Interviewer: The target is a DUF1822 family protein from Cyanophyceae, possibly just one domain of it, and the binder is an antibody Fv.

Target: MILVVAFTPENDKEMNMLVEVRPTSGQIYLPPNLQLMALDEEGAVLMEAQTRSSNNFIQLQFSGFPGECFTVKVALGNISVSENFVI

Starting design: VH: EVQLQQSGTVLARPGTSVKMSCKASGYTFTAFNMHWVKQRPGQGLEWIGSIQLRKGRANYKQKFKGKAKLTAVTSASTAYMEVNSLTNEDSAVYYCTRLAQQGGPGYWGQGTLVTVSA VL: DIQMTQTTSSLSASLGDRVTIGCRASQDISNMLNWYQQKPDGAVRLLIYYANYLESGVPSRFSGSGSGTHFSLTISNLEQEDIGTYFCHQGYFNRHTFGSGTKLEIK

Computed backbone of the complex, before any changes:
């Protein structure tokens, strides 16, 4: 699976984030019940998405201020990976 | 079993304000943005804004800044929109919705009809 | 802001027909295009998300295609329940716009 994180300005003070999970090369669909979460600095869920049987990708879009931190968590069953980001 | 239940029809006078509600059930309320959409009679859908429920942060289309105010009471799983300084142009059906941008299903409330008349 | 254009405002077709509704974005939105159906009573539901993914519970006679700036919704084997207005929607980087809608009537 490939994790994509993109940033773009919303206005002078805010940023928009796009967080996306794609299949690896040669696969059409993500596994079902894959969870994608954005967590805030306290570990609380800001936003989440879950795959269904035929998703080519899933994504989250949210905003925040420069200097704030968030964590992207991708989970499938008992296996999860996390990556930290600063806006 | 996801439901967005909106408050009932409002009849209002020009210059007053209206606050309408959207009660969510069947999902983790704070994990999804809540969006509000306006539809004037016989016209299309117009996005008003959204609220990020974990942080209470609202984002508005420019024409609605200062006109609409988005809030929520997360313990009650309820989002609110207040529209101030009502005019005939504010007569519309207003929807709350969880739009499909997050890769999940898009759910819509049944709409709240607001009629503004002198 | 990204303008969404649906040039066909109304469409009349017969039961069993195949129809295609177009939508154009004023700039590249990749595949960030959704299709909503509004029934005559005002109820709105999601049909297609991310250009071509069918929402759960939506009949397989609905399909979407396109990417970038040109998108279409296709309805095969029209049924009476397909009467309504169809809106394209984009939310690229939290900037939301809807097309003006295409009203579908069954003869």
């Amino acid at each position: 699976m490939i994790l994509v994180v993109a940033f773009t300005p919303e206005n002078d003070k805010e940023m928009n984030m796009l967080v996306e999970v794609r299949p690896t090369s040669g696969q059409i669909y993500l596994p079902p019940n894959l969870q994608l979460m954005a967590l805030d600095e306290e570990g609380a869920v800001l936003m989440e998405a879950q795959t269904r049987s035929s998703n080519n990708f899933i994504q989250l879009q949210f905003s925040g201020f420069p200097g704030e931190c968030f964590t992207v968590k991708v989970a499938l069953g008992n296996i999860s990976v996390s990556e930290n980001f600063v806006i | 079993e996801v439901q967005l239940q909106q408050s009932g029809t409002v009849l209002a006078r020009p210059g007053t304000s209206v606050k309408m509600s959207c009660k969510a059930s069947g999902y983790t309320f704070t994990a999804f943005n809540m969006h509000w959409v306006k539809q004037r009679p016989g016209q299309g859908l117009e996005w008003i804004g959204s609220i990020q429920l974990r942080k209470g942060r609202a984002n508005y289309k420019q024409k609605f800044k200062g006109k609409a105010k988005l809030t929520a009471v997360t313990s009650a799983s309820t989002a609110y929109m207040e529209v101030n300084s009502l005019t005939n142009e504010d007569s519309a059906v207003y929807y709350c919705t969880r739009l499909a941008q997050q890769g999940g299903p898009g759910y819509w409330g049944q709409g709240t009809l607001v009629t503004v008349s002198a | 802001d990204i303008q969404m254009t649906q040039t066909t405002s109304s469409l009349s077709a017969s039961l069993g027909d195949r129809v295609t509704i177009g939508c154009r974005a004023s700039q590249d939105i990749s595949n960030m295009l959704n299709w909503y159906q509004q029934k005559p009573d005002g109820a709105v539901r999601l049909l297609i998300y991310y250009a071509n993914y069918l929402e759960s519970g939506v009949p397989s006679r609905f399909s979407g295609s396109g990417s970038g700036t040109h998108f279409s919704l296709t309805i095969s084997n029209l049924e009476q329940e397909d009467i309504g207005t169809y809106f394209c929607h984009q939310g690229y980087f939290n900037r939301h716009t809807f097309g003006s809608g295409t009203k579908l009537e069954i003869k």

Where is the site?

Designer: It consists mostly of strands and nearby loops, including target L46 through R52 and F57 through F65. Every change in binding here, like every structure, is computed rather than measured. Numbering runs sequentially along each chain.

Interviewer: The first candidate combines heavy-chain R54->M and R57->T. R54 rests against target A44 and L46; R57 contacts target F65 and forms a salt bridge with E68. Is this an upgrade or a downgrade for binding?

Designer: A large predicted downgrade, so the starting sequence remains the working design. No reliable pose emerges. Losing the salt bridge may contribute, but the substitutions cannot be judged separately.

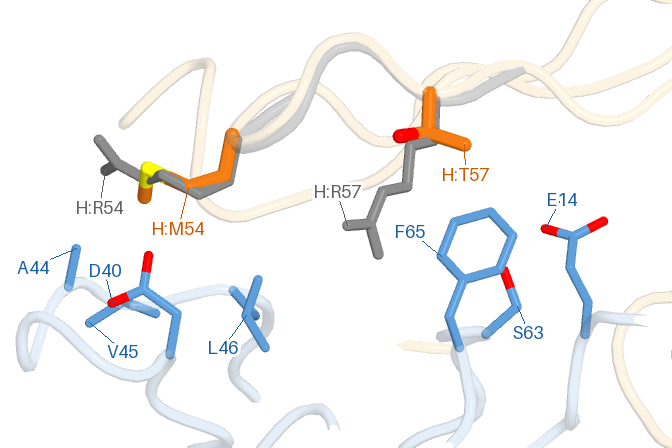
Heavy-chain R54->M and R57->T are overlaid on the earlier pose, old side chains gray and new ones orange, with target residues including A44, L46 and F65 in blue. Throughout, dashed lines are the polar contacts of just the one model drawn; the discussion ignores those that don't recur across predictions.

Interviewer: Heavy-chain F32 contacts target E48. Characterise the effect of F32->W together with heavy-chain R54->P, beside target A44 and L46.

Designer: Unfavourable: predicted binding suffers, and both are dropped. The model cannot place this candidate with confidence. Proline might distort its loop, or tryptophan might crowd its neighbours.

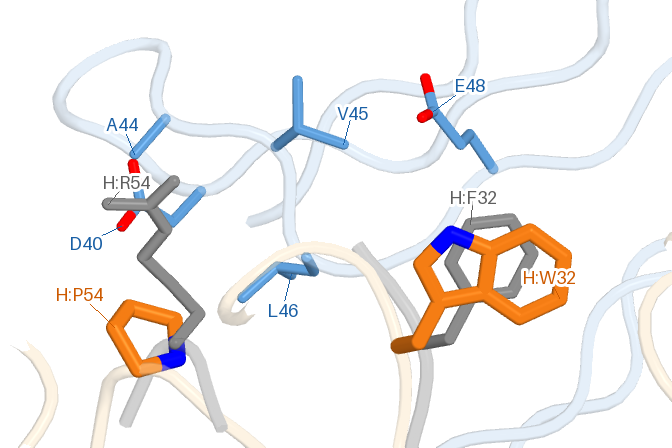
Heavy-chain R54->P and F32->W are shown with target A44, L46 and E48.

Interviewer: Light-chain N31 has no stable target contact. Does N31->L bring stronger binding than the working design?

Designer: No, predicted binding roughly matches it, so asparagine stays. Leucine reaches target F57, but that contact apparently adds little.

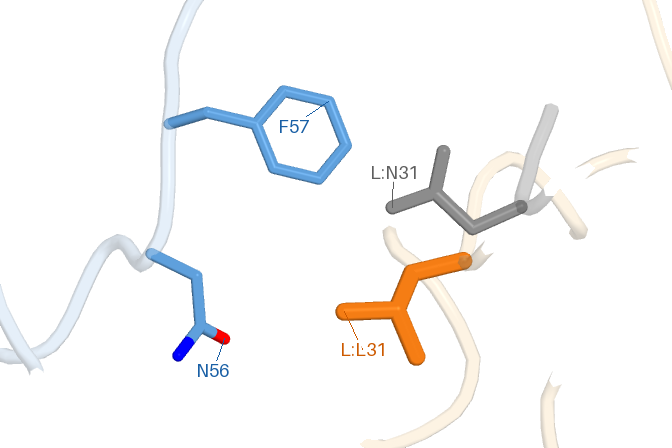
Light-chain N31->L is shown with target N56 and F57.

Interviewer: Now take light-chain N31->K with heavy-chain P105->D, where proline grazes target R52. Upgrade or downgrade?

Designer: Neither; the prediction is a sideways move, and the pair is not kept. Aspartate forms a salt bridge with target R52, while lysine finds no steady partner. The cost of stripping water from the charges may cancel the gain.

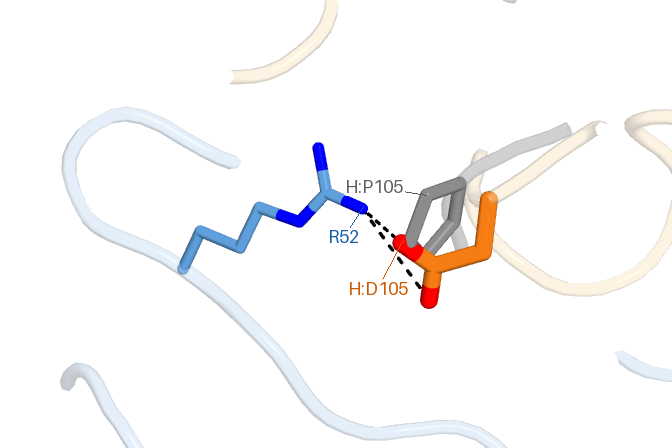
Heavy-chain P105->D is shown with target R52.

Interviewer: Heavy-chain A31 lies against target E48, their backbones hydrogen-bonded, and heavy-chain Q101 brushes target Q59. Characterise A31->L with Q101->D.

Designer: Favourable: predicted binding improves, and both enter the working design. Leucine keeps the backbone bond and adds target V45, while aspartate still only brushes Q59. Heavy-chain Q52 and Q102 gain bonds to the target backbone, though a few contacts elsewhere disappear. Covering the nonpolar valine plausibly helps, but either substitution could be responsible.

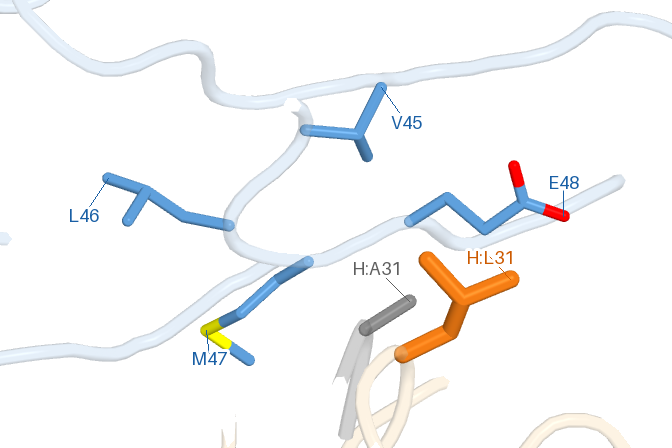
Heavy-chain A31->L is shown with target V45 through E48.

Interviewer: Light-chain F93 covers target A6, T8 and L18, and its backbone bonds to Q61. Does F93->K strengthen binding?

Designer: No, computed binding is about the same, and phenylalanine stays. Lysine loses the packing but retains the backbone bond, suggesting that the main chain matters more here than the ring.

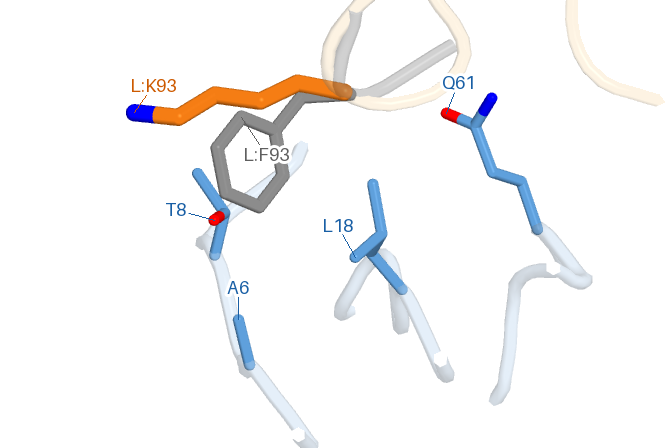
Light-chain F93->K is shown with target A6, T8, L18 and Q61.

Interviewer: Heavy-chain K55 leans on target L46, and heavy-chain D101 skims target Q59. Is K55->E with D101->S an upgrade or a downgrade?

Designer: A large downgrade in the prediction, so neither is kept. There is no dependable pose to inspect. Glutamate may be repelled by target D40, which pairs with the lysine in the starting design, although serine could also contribute.

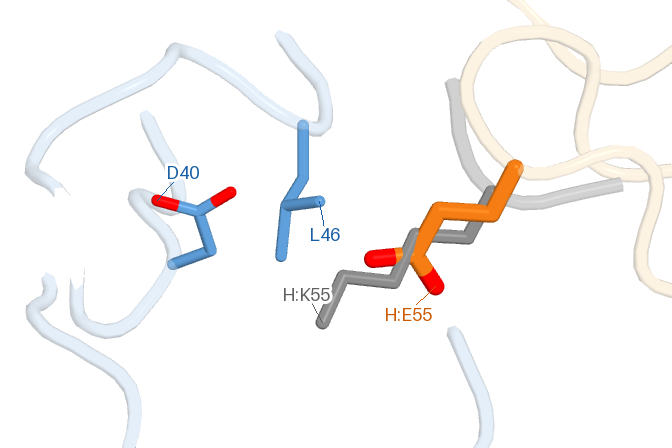
Heavy-chain K55->E is shown with target D40 and L46.

Interviewer: Characterise heavy-chain R54->L alone, where arginine currently contacts target L46.

Designer: Neutral: predicted binding is essentially unaltered, and arginine stays. Leucine touches target A44 and L46, while heavy-chain Q52 loses target M47. The positive charge therefore seems dispensable when a suitable nonpolar side chain replaces it.

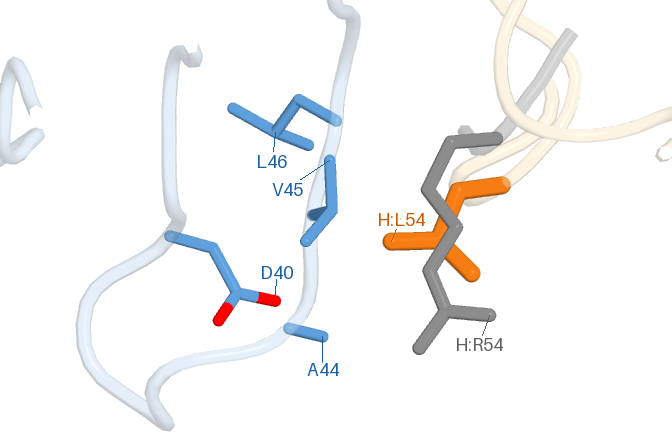
Heavy-chain R54->L is shown with target D40, A44, V45 and L46.

Interviewer: Heavy-chain L31 contacts target V45 and E48, while heavy-chain R57 engages target S63, F65 and E68. Does L31->K with R57->S bring stronger binding?

Designer: No, modelled binding weakens, and the pair is discarded. Lysine gains a salt bridge with target E48 but gives up V45 and the backbone bond. Serine hardly reaches target S63 and loses F65 and E68. One new charge pair probably cannot repay those losses.

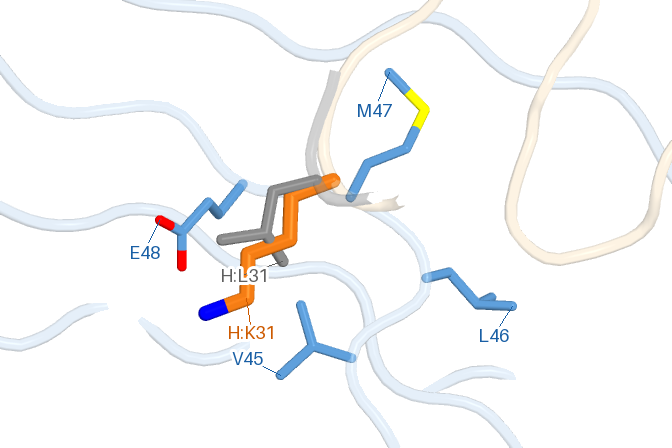
Heavy-chain L31->K is shown with target V45 through E48.

Interviewer: Consider heavy-chain R54->H, against target L46, with heavy-chain D101->Q, at the edge of target Q59. Upgrade or downgrade?

Designer: A predicted downgrade, so the working design stands. Histidine still contacts target L46, and glutamine grazes Q59 and Q61. Heavy-chain L31 and R57 lose bonds to the target backbone, hinting at a shifted fit that the local contacts do not explain.

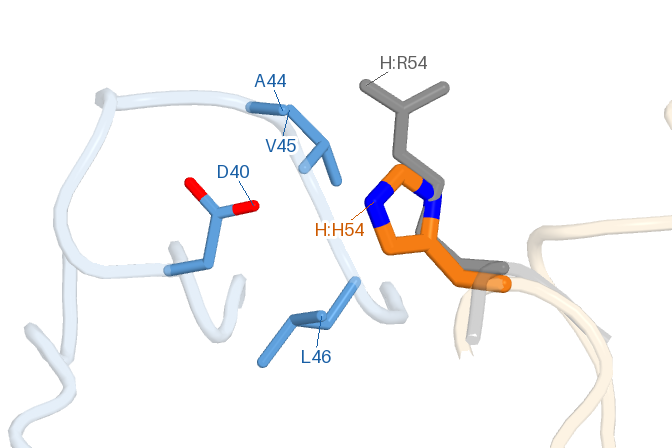
Heavy-chain R54->H is shown with target D40, A44, V45 and L46.

Interviewer: Heavy-chain Q102 nestles against target M47 and L60 and hydrogen-bonds to the backbone of E48. Characterise Q102->I.

Designer: Unfavourable: binding is expected to suffer, so glutamine stays. Isoleucine instead meets target F57 and Q59, with a backbone bond to the latter, and heavy-chain N33 and Q52 lose target M47. Glutamine's amide may anchor the loop in a way a branched hydrocarbon cannot.

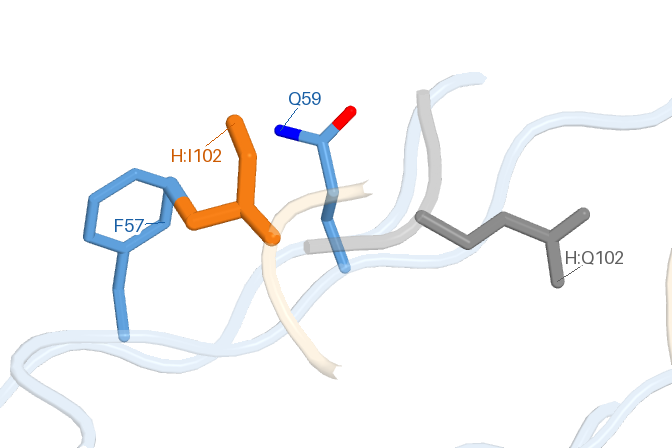
Heavy-chain Q102->I is shown with target F57 and Q59, the old binder overlaid on the new pose.

Interviewer: Heavy-chain N33 touches target M47 and bonds to the backbone of Q61. Light-chain M32 lies against target F57 and Q59. Does N33->Q with M32->Y strengthen binding?

Designer: Yes, stronger binding is predicted, and both are carried forward. Glutamine keeps only the M47 contact. Tyrosine retains methionine's partners, adds target L18 and hydrogen-bonds to E20. A ring with a polar tip seems suited to this mixed surface, though its contribution is not isolated.

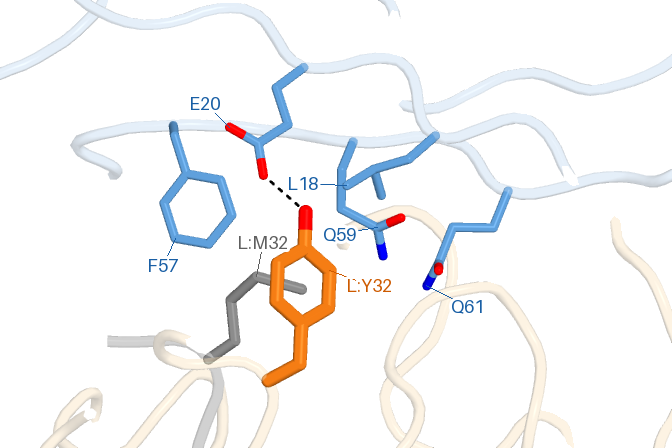
Light-chain M32->Y is shown with target L18, E20, F57, Q59 and Q61.

Interviewer: Light-chain G91 bonds through its backbone to target Q61. Is G91->H an upgrade or a downgrade?

Designer: A predicted upgrade, and it joins the working design. Histidine keeps that bond and adds a side-chain hydrogen bond to the same glutamine. Heavy-chain D101 gains a backbone bond to target Q59, and light-chain N94 reaches target F62. A closer fit along this strand may outweigh contacts lost at target D40 and R52.

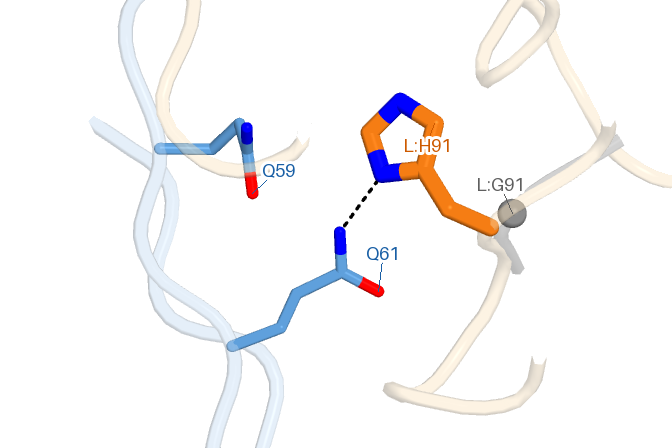
Light-chain G91->H is shown with target Q59 and Q61.

Interviewer: Characterise heavy-chain P105->F, where proline only just reaches target R52.

Designer: Unfavourable: computed binding suffers, and proline stays. Phenylalanine finds no lasting target contact. Despite some gains elsewhere, heavy-chain D101 loses its bond to target Q59, and heavy-chain Q102 loses target M47. The bulky ring may rearrange the loop.

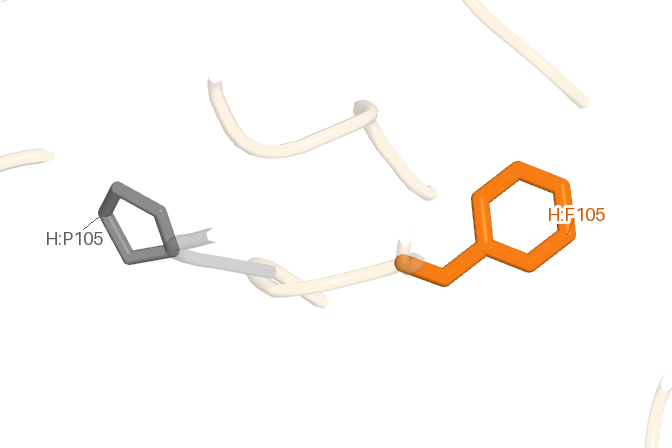
Heavy-chain P105->F is shown with the old binder overlaid on the new pose and no target residue close enough to draw.

Interviewer: Heavy-chain G103 makes only glancing contact with target Q59. Does G103->N bring stronger binding?

Designer: Yes, predicted binding strengthens, and asparagine is adopted. Its side chain hydrogen-bonds to target N55 and the backbone of Q50, its own backbone bonds to target R52, and it rests against I58. A small amide seems to reach polar partners that glycine leaves unused.

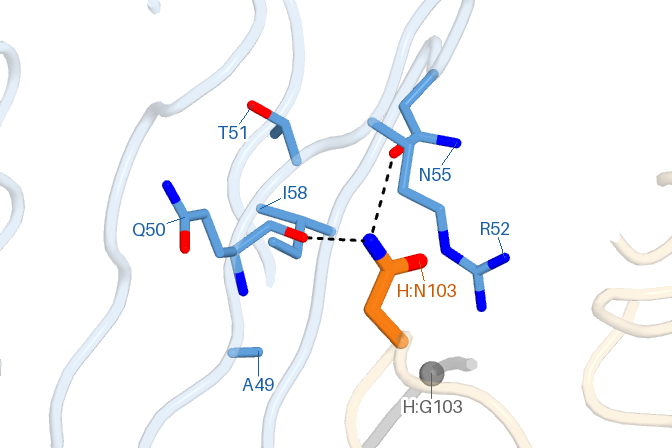
Heavy-chain G103->N is shown with target Q50, R52, N55 and I58.

Interviewer: Heavy-chain F32 now scarcely meets target E48, and light-chain H96 has no consistent target contact. Is F32->Y with H96->V an upgrade or a downgrade?

Designer: A large predicted downgrade, so both are rejected. Neither position gains contacts, while heavy-chain D101 and N103 lose backbone bonds to target Q59 and R52. Direct contacts do not explain the size of the drop; one or both original residues may support the loops.

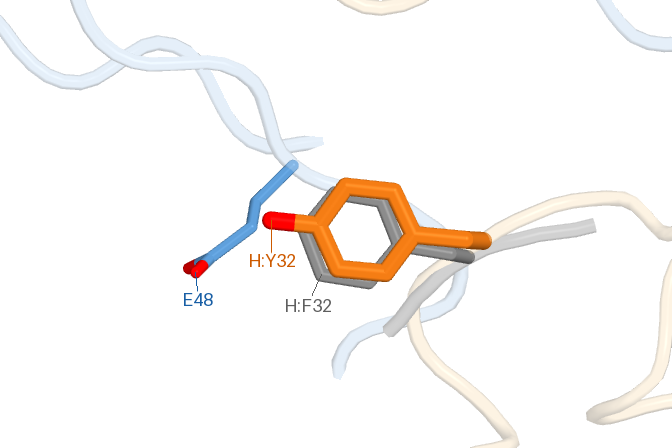
Heavy-chain F32->Y is shown with target E48.

Interviewer: Heavy-chain R57 holds target F65 and E68. Light-chain Y50 lies against target F57 and Q59, hydrogen-bonding to the latter. Characterise R57->G with Y50->F.

Designer: Strongly unfavourable: predicted binding falls sharply, and neither is kept. Glycine loses arginine's contacts, while phenylalanine keeps the packing but lacks the hydroxyl for the bond. Heavy-chain N103 also loses its hydrogen bonds to the target. Either substitution could drive the decline.

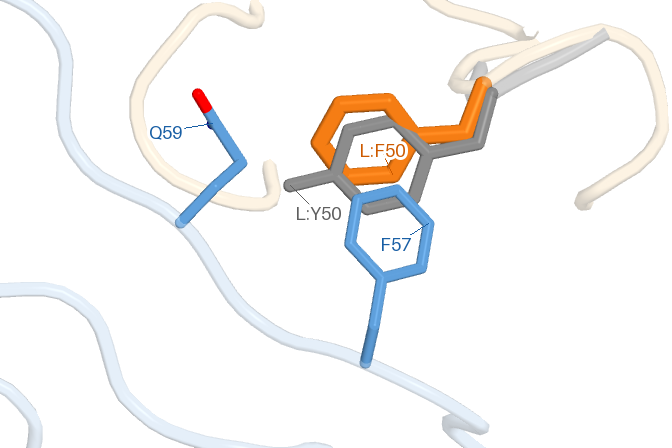
Light-chain Y50->F is shown with target F57 and Q59.

Interviewer: Which design comes out best overall?

Designer: The one carrying heavy-chain A31->L, N33->Q, Q101->D and G103->N, with light-chain M32->Y and G91->H. It is predicted to bind far better than the start, and its interface is modelled with confidence.

Final design: VH: EVQLQQSGTVLARPGTSVKMSCKASGYTFTLFQMHWVKQRPGQGLEWIGSIQLRKGRANYKQKFKGKAKLTAVTSASTAYMEVNSLTNEDSAVYYCTRLADQNGPGYWGQGTLVTVSA VL: DIQMTQTTSSLSASLGDRVTIGCRASQDISNYLNWYQQKPDGAVRLLIYYANYLESGVPSRFSGSGSGTHFSLTISNLEQEDIGTYFCHQHYFNRHTFGSGTKLEIK

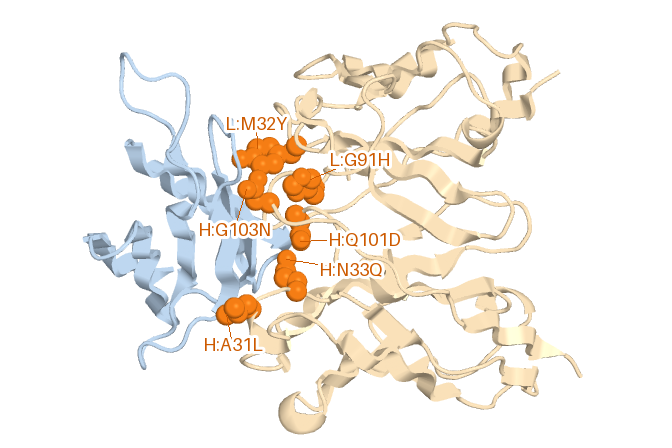
The final complex is shown with the target pale blue, the binder pale orange and the side chains that differ from the start as orange spheres.

Interviewer: What does this target want from a binder?

Designer: The predictions favour hydrogen bonds along its strands and adjoining loop, backed by packing. The clearest evidence supports amides at heavy-chain 102 and 103, reaching the target backbone at E48 and Q50, and histidine at light-chain 91, facing target Q61.

Paired substitutions give less certain support for leucine at heavy-chain 31 near target V45, alongside heavy-chain D101, and for tyrosine at light-chain 32 near target L18 and E20, alongside heavy-chain Q33. They also favour keeping heavy-chain R57 against target F65 and E68, since every candidate replacing it fares worse. Heavy-chain 54 tolerates leucine, and light-chain 93 tolerates lysine.

The predictions argue against isoleucine at heavy-chain 102, a bulky ring at heavy-chain 105 and, tentatively, an acid at heavy-chain 55 near target D40. They favour preserving bonds to the target backbone over adding isolated salt bridges, and taking care with residues that may shape a loop while hardly meeting the target.